Q: The target is ribosome-binding factor A from Rhodopseudomonas palustris.

Target sequence: MSRQHQKSSPPGGSTRSLRVGELIRHAVAEILAQGGVHDPVLESHLVTVPEVRMSPDLKLATIYVMPLGGRDEKLVIDALEHHKRFLRGEIAHRVNLKFAPELRFRIDERFAEAERIDKLLRSPAVQKDLEPNSDQD

Starting minibinder sequence: MTDEELKRLLRRHFPRNQRSVFRMAREDPEGVKRFAAYALEHGPPPEDRESLRALYEAVEALIADAQ

Computed backbone of the complex, before any changes:
């Protein structure tokens, strides 16, 4: 047996959790792009997967998604949750995981934040810093 | 770029979402451009990378046409 210098098992899901998260991210993105989930909402929306975050014990995968244009976010999340058992099996097969993690779907708010900032910097229409709050709801 | 050229490109690259992508590309091409750039930056599978680049270039052409 040989001990690799400076290569150790990552503590509490640092390096290994990031690698597993990346593998799951690619798998989910591929499944959605290929139409592997037969759901009208998921078939009609382009959904990207910017991040997957694993729990330290690798038993929970939090999958961050963003539908194109930020539209129908709740419908997309509900559709993904409805098919989570199917997705869990497909992920386990593609990533060759011995134990499939539980899945949790969330909207990627970091992209929405970056989108908001970018719109402010590029669009003359958003140069109005004094836009009043809408009270129409 | 014409609507027919865009539809042909989307049918090739996004066959299951072509209507949704077409609508968003027409309504907010700048937003679709930023979306594609963001997705490309997060290292998509190689097949998806080509399609996202095609989308990016298509909406750039739409933006140029509108100027």
């Amino acid at each position: 047996m040989s001990r690799q210098h400076q290569k150790s098992s990552p503590p509490g899901g640092s390096t290994r959790s990031l690698r597993v998260g990346e593998l799951i991210r690619h798998a989910v993105a591929e499944i959605l792009a290929q139409g592997g989930v037969h759901d009208p909402v998921l078939e009609s929306h382009l959904v990207t997967v910017p991040e997957v975050r694993m729990s330290p014990d690798l038993k929970l995968a939090t999958i961050y998604v963003m539908p194109l244009g930020g539209r129908d976010e709740k419908l997309v999340i509900d559709a993904l949750e409805h098919h989570k058992r199917f997705l869990r099996g497909e992920i386990a097969h593609r990533v060759n995981l011995k134990f499939a993690p539980e899945l949790r779907f969330r909207i990627d708010e970091r992209f929405a934040e970056a989108e908001r900032i970018d719109k402010l910097l590029r669009s003359p229409a958003v140069q109005k810093d004094l836009e009043p709050n809408s009270d129409q709801d | 770029m014409t609507d027919e050229e865009l539809k042909r490109l989307l049918r090739r690259h996004f066959p299951r979402n072509q209507r949704s992508v077409f609508r968003m590309a027409r309504e907010d091409p700048e937003g679709v451009k930023r979306f594609a750039a963001y997705a490309l930056e997060h290292g998509p599978p190689p097949e998806d990378r080509e399609s996202l680049r095609a989308l990016y270039e298509a909406v750039e052409a739409l933006i140029a046409d509108a100027q």

A: All structures and outcomes here are computed predictions, and none is confirmed by experiment.

Q: What does N17S+A39E do to the starting binder?

A: It gives a large predicted loss. The binder's loop residue N17 hydrogen-bonds to the backbone of target E43 and rests against H45 and L46, while A39, in binder helix 3, grazes target T48. The mutant has no reliable bound structure. Serine may be too short, or glutamate too bulky and charged beside T48.

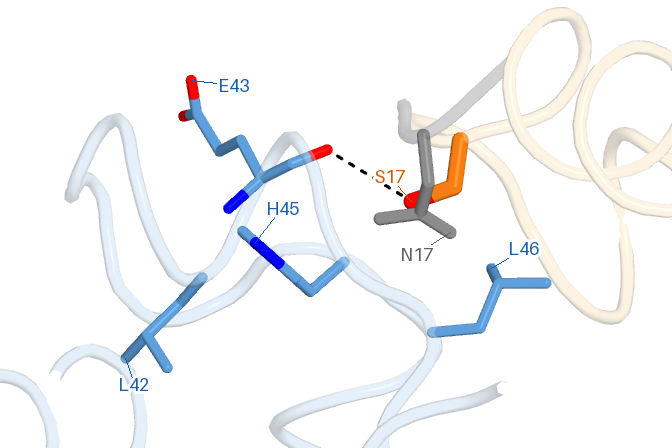
N17S is shown near target E43, H45 and L46, with the old side chain gray, the new one orange and target residues blue. Throughout, dashed lines are the polar contacts of just the one model drawn; a bond that most other predictions lack is treated as absent in the text.

Q: What if N17S is paired differently, as N17S+F35I?

A: This mutant is a far poorer predicted binder, with no dependable placement. F35, in binder helix 3, lies against a mostly hydrophobic target patch of L46, T48, M66, L68 and F111. Isoleucine plausibly covers it less well than an aromatic ring, though N17S could also be responsible.

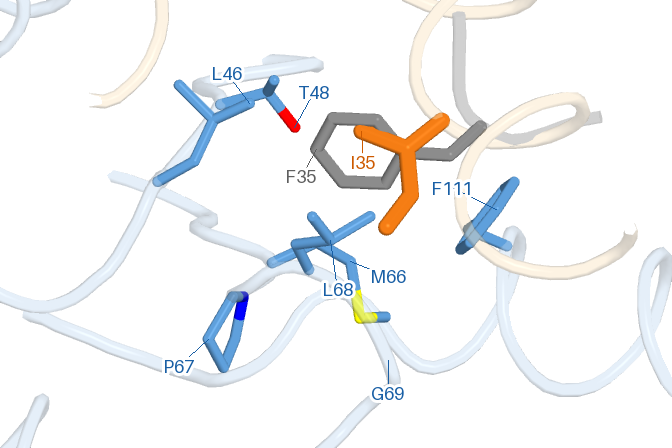
F35I is laid onto the earlier pose, among target L46, T48, M66, L68 and F111.

Q: How does E30N+Y38E fare?

A: It is expected to reduce affinity sharply. In binder helix 3, E30 forms a salt bridge with target R122, and Y38 meets target P50 and F111 while hydrogen-bonding to D108. The new contacts are uncertain, but Y38E would remove the ring and bring a negative charge toward that aspartate.

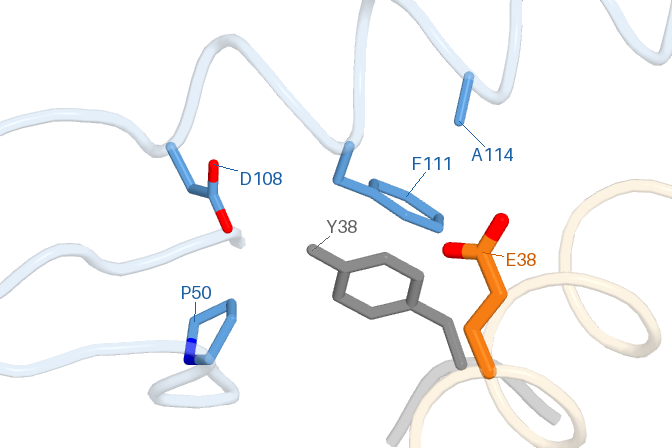
Y38E is overlaid on the earlier pose beside target P50, D108 and F111.

Q: And aromatic residues at those positions, E30Y+Y38W?

A: The pair is predicted to be very damaging, and no convincing complex emerges. Tryptophan is larger than binder Y38 and lacks its hydroxyl, so it may fit poorly by target D108. Giving up the salt bridge to target R122 is another possible cause.

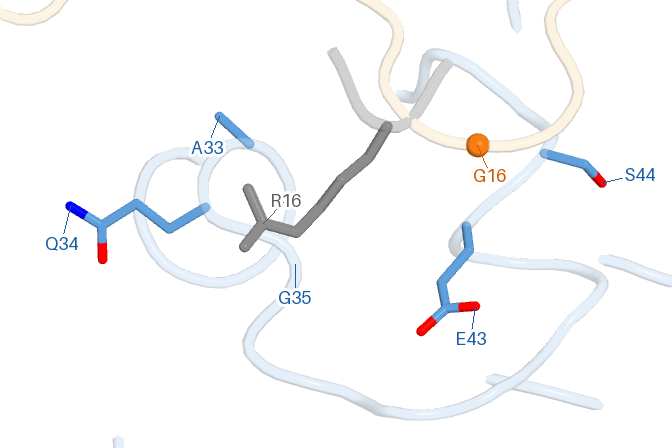
R16G is superimposed on the earlier pose near target A33, Q34 and G35.

Q: Before that comparison, in order, comes R16G+D28L. What is its effect?

A: It is a large predicted loss, without a settled binding mode. Both positions are in binder loops: R16 leans on target Q34 and G35, and D28 sits near the like-charged target E115. Any relief from that repulsion seems outweighed, perhaps because glycine removes a packing side chain and loosens the loop. Like E30Y+Y38W, which follows it, this mutant is not kept.

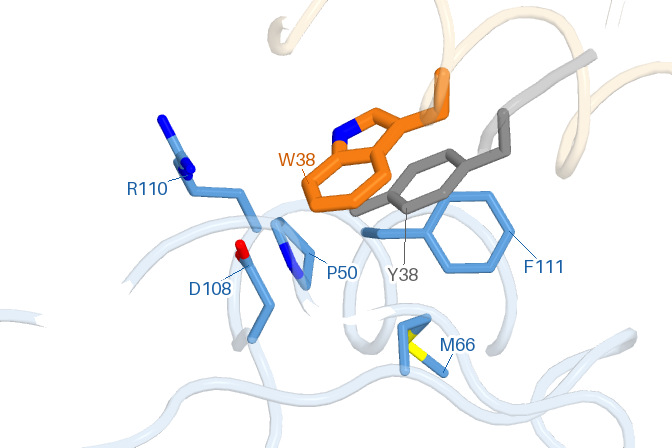
Y38W appears with target P50, M66, D108, R110 and F111.

Q: What comes of V32L+F35N?

A: It is expected to hurt badly, leaving the binder's position unresolved. V32, in binder helix 3, touches target L68, which binder F35 also covers. A small, polar asparagine seems ill suited to that hydrophobic surface, although the larger leucine may contribute.

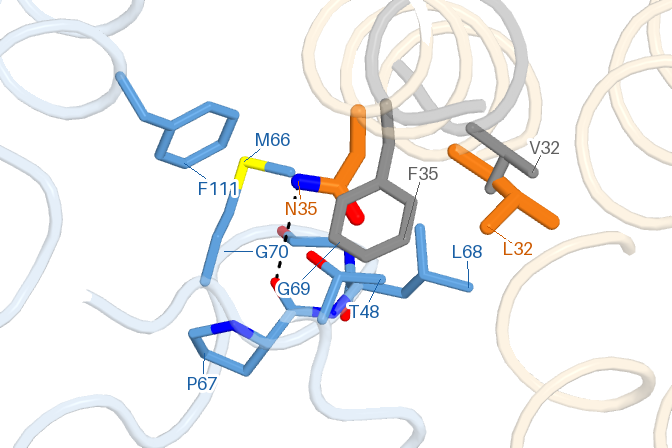
V32L+F35N is shown against target T48, M66, L68 and F111.

Q: What about N17Q+H42K?

A: This is a predicted gain, and it becomes the best design so far. Binder Q17 stays against target H45 and L46 but loses the hydrogen bond to E43. In helix 3, binder K42 keeps the backbone hydrogen bond to target R25, trades a hydrogen bond with P50 for packing, and approaches the like-charged R110. These contacts do not readily explain the gain.

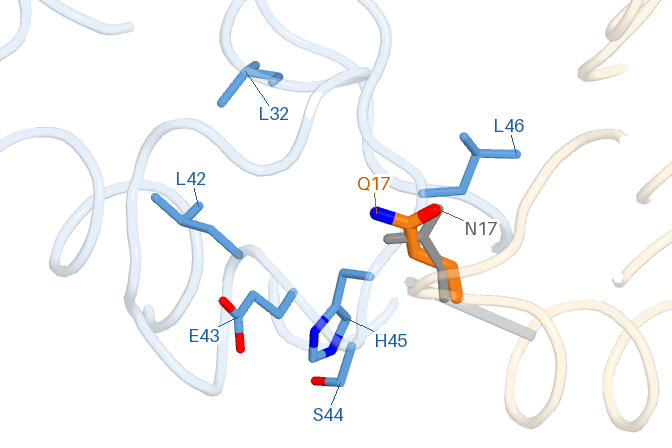
N17Q is shown beside target L32, E43, H45 and L46.

Q: On that background, what does F14M+Y38D do?

A: Affinity is expected to fall steeply, and the mutant cannot be placed reliably. The binder's loop residue F14 rests on target L46, while binder Y38 now contacts target P50, M66, D108 and F111. Both rings disappear, and aspartate would probably repel D108 where tyrosine supplies a hydrogen bond.

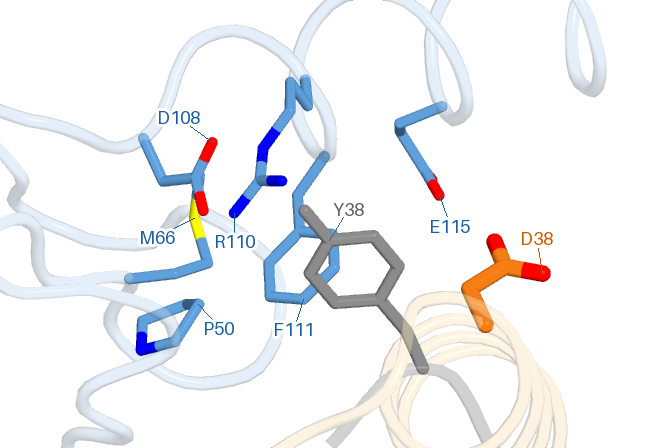
Y38D appears among target P50, M66, D108 and F111.

Q: How does Q17N+V21F compare?

A: It is a much poorer predicted binder, with no trustworthy bound structure. V21, in binder helix 2, nestles against target L46 and L68, where phenylalanine may be too large. Q17N restores the starting residue beside target H45 and L46, and may undo part of the earlier gain.

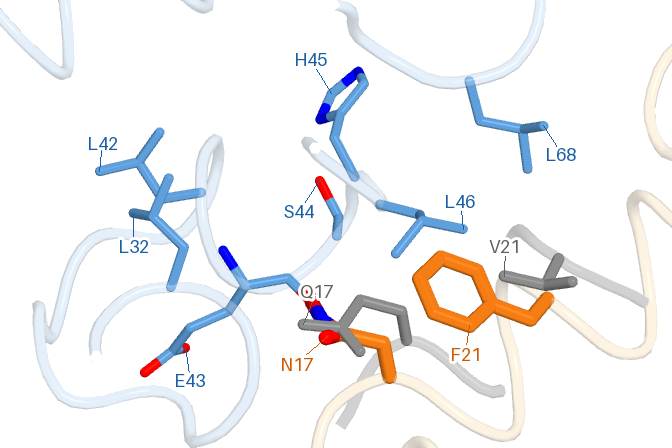
Q17N+V21F is drawn with target E43, H45, L46 and L68.

Q: What happens with F14Y+M24I+Y38L?

A: Together they are predicted to be highly damaging. Beforehand, binder F14 touches target L46, M24 in binder helix 2 reaches target L68 and R71, and binder Y38 hydrogen-bonds to target D108. The new arrangement is uncertain. Leucine cannot make that bond, but the added hydroxyl at 14 or branching at 24 could also matter.

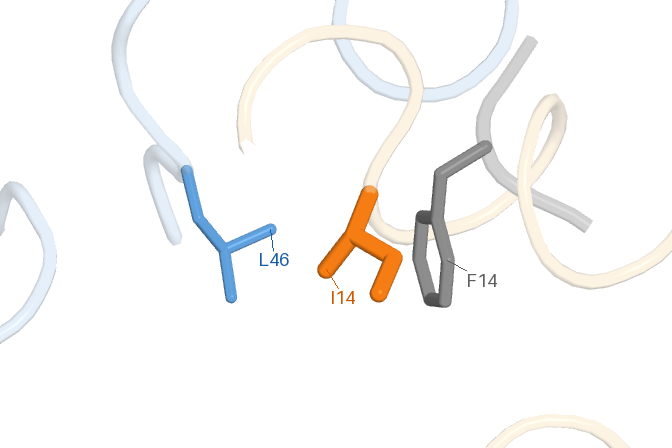
For comparison at position 14, F14I is shown beside target L46.

Q: What of F14I+V32Y, which precedes that mutant?

A: It too is a large predicted loss, with no clear placement. Isoleucine may cover target L46 less well than binder F14 does, and tyrosine may crowd the spot where binder V32 meets target L68. Neither this mutant nor F14Y+M24I+Y38L is carried forward.

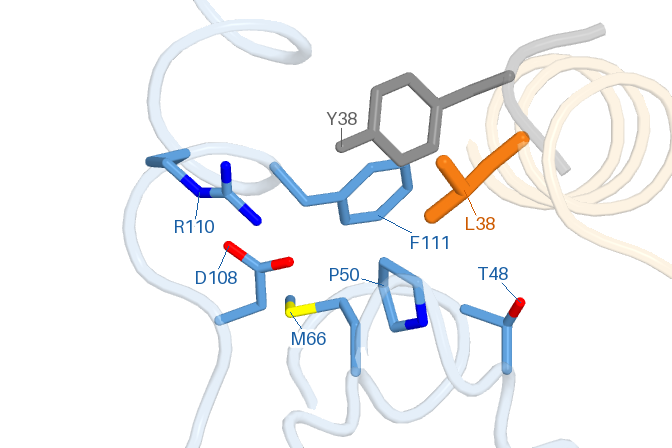
Y38L is shown with target P50, M66, D108 and F111.

Q: What is the effect of M24V+G43Q?

A: It is expected to enhance affinity, and both substitutions join the best design so far. Binder V24 keeps contact with target L68 but no longer reaches R71. In a binder loop, G43 makes a backbone hydrogen bond to target R25, whereas Q43 only brushes it. A compact hydrophobic residue apparently suffices at 24, but the contacts leave the gain unexplained.

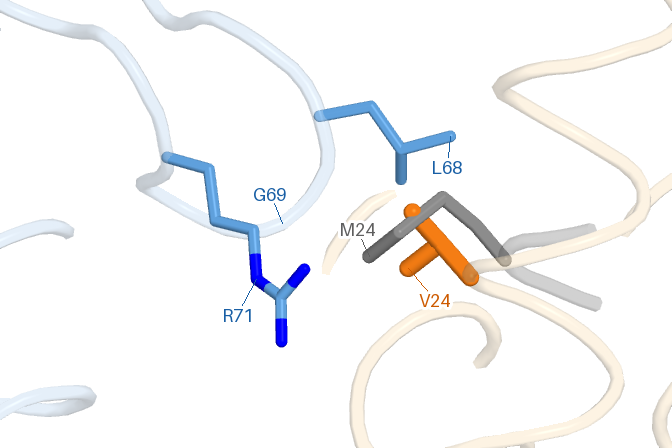
M24V is drawn near target L68, G69 and R71.

Q: Where does R16Y+Q17N land?

A: It is expected to hurt greatly, and no stable placement is predicted. Binder R16 lies along target Q34 and G35, and binder Q17 against target H45. Shortening residue 17 may be costly in this background, but the starting design accommodates asparagine, so the cause is unclear.

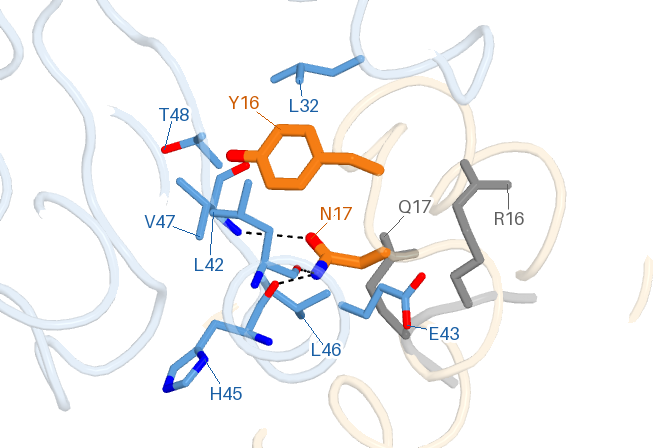
R16Y+Q17N is shown with target L32, E43, H45 and L46.

Q: And V24S+R34E+F35G?

A: The predicted loss is large, with the bound structure unresolved. R34, in binder helix 3, forms salt bridges with target E115 and D118, which glutamate would probably repel. Glycine strips binder F35's ring from the hydrophobic patch, and serine puts a polar group by target L68. Any of these could contribute.

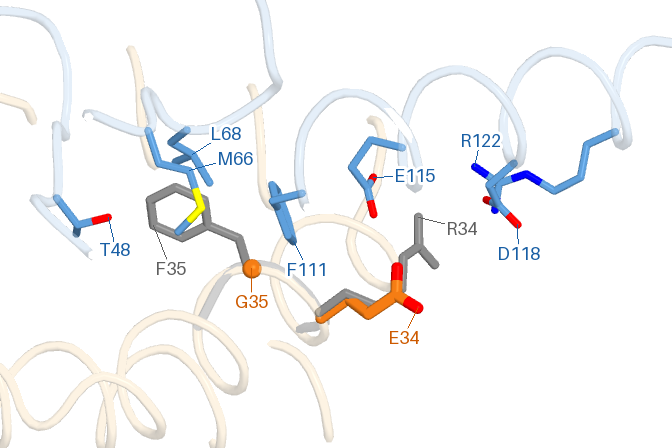
R34E+F35G is laid onto the earlier pose by target M66, L68, F111, E115 and D118.

Q: What does R16F+D48L+S51A do?

A: It is predicted to be advantageous and becomes the best design so far. Binder F16 lies on target Q34 and G35, as arginine does. In binder helix 4, L48 lightly touches target A29 and A33, where aspartate grazes only A29, and residue 51 has no lasting contact in either form. Binder D28 also gains a salt bridge with target R122. Nonpolar side chains may suit this uncharged stretch of target, but no single substitution can be credited.

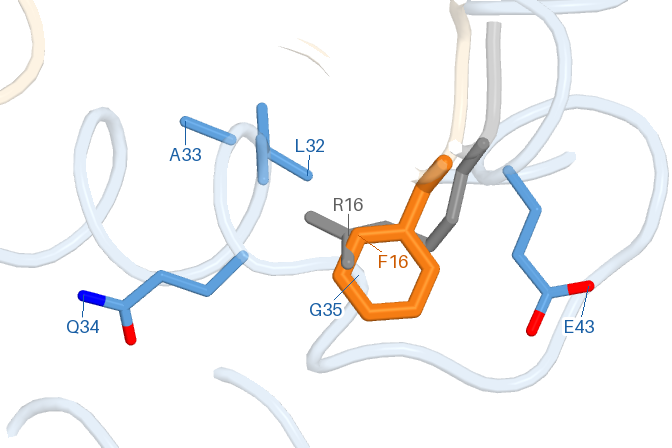
R16F appears beside target A33, Q34 and G35.

Q: How about F16Y+F35W+Q43E?

A: It is predicted to be tolerated, with essentially no change, so the best design so far stands. Binder Y16 still meets target Q34 and G35, and binder E43 retains the backbone hydrogen bonds that Q43 now makes to target R25 and H26. Binder W35 covers the same patch as phenylalanine and adds hydrogen bonds to the backbone of target M66 and P67. Elsewhere, binder L52 gains contact with target T48, while binder R34 loses packing against target D118. These changes may offset one another.

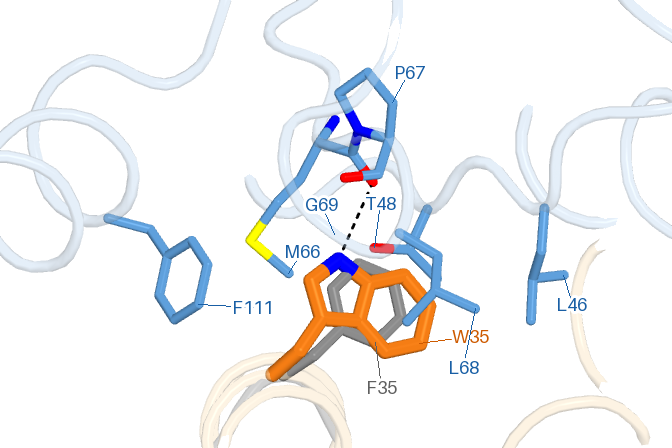
F35W is shown among target L46, T48, M66, P67, L68 and F111.

Q: What is predicted for R23E+A61Q?

A: It is a far poorer predicted binder, with no credible complex. Neither R23 in binder helix 2 nor A61 in helix 4 touches the target consistently, so direct contacts do not account for this. An effect on the binder's fold or overall charge is possible.

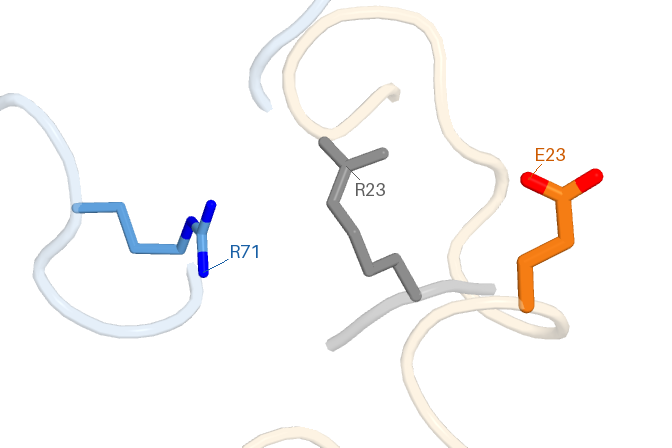
R23E is overlaid on the earlier pose near target R71.

Q: And V32T+Q43G?

A: The pair is predicted to be roughly neutral and is not carried forward. Binder T32, similar in shape to valine, still touches target L68. Binder G43 keeps the hydrogen bonds to target R25 and H26, presumably because they need only its backbone.

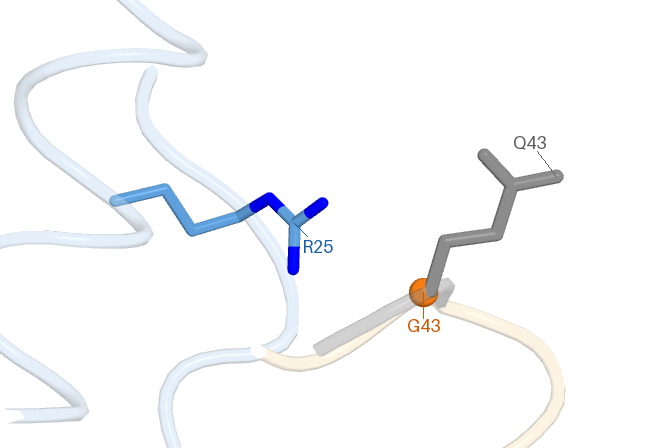
Q43G is drawn beside target R25.

Q: Which design is best overall?

A: It carries R16F+N17Q+M24V+H42K+G43Q+D48L+S51A and is a far better predicted binder than the starting design, with a confidently modelled interface.

Final sequence: MTDEELKRLLRRHFPFQQRSVFRVAREDPEGVKRFAAYALEKQPPPELREALRALYEAVEALIADAQ

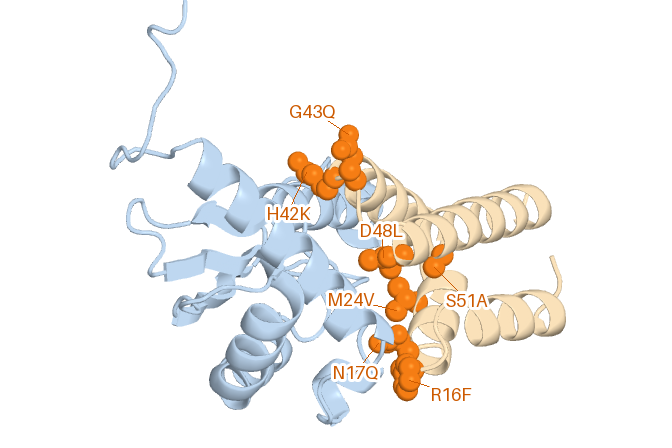
The final complex shows the target in pale blue and the binder in pale orange, with side chains that differ from the start as orange spheres.

Q: What does this target want from a binder?

A: The predictions favor hydrophobic cover for target L46, M66, L68 and F111. That means a large aromatic residue at binder position 35, phenylalanine or tryptophan, supported by F14 and compact side chains at 21, 24 and 32. They also favor binder Y38, whose ring packs by target P50 and F111 while it hydrogen-bonds to D108.

Around this core, the favored design pairs binder R34 with target E115 and D118, and binder D28 with target R122. It places an aromatic residue at 16 against target Q34 and G35, and glutamine at 17 against target H45 and L46, with a hydrogen bond to the backbone of L32. Binder K42 and residue 43 engage target R25 through their backbones, with several side chains accepted at 43, and nonpolar residues at 48 and 51 accompany a gain.

The predictions argue against losing the rings at 14 or 35, replacing Y38, enlarging 21 or 32, or pointing acidic side chains at target D108, E115 and D118. Because every mutant combines substitutions, each preference remains an inference.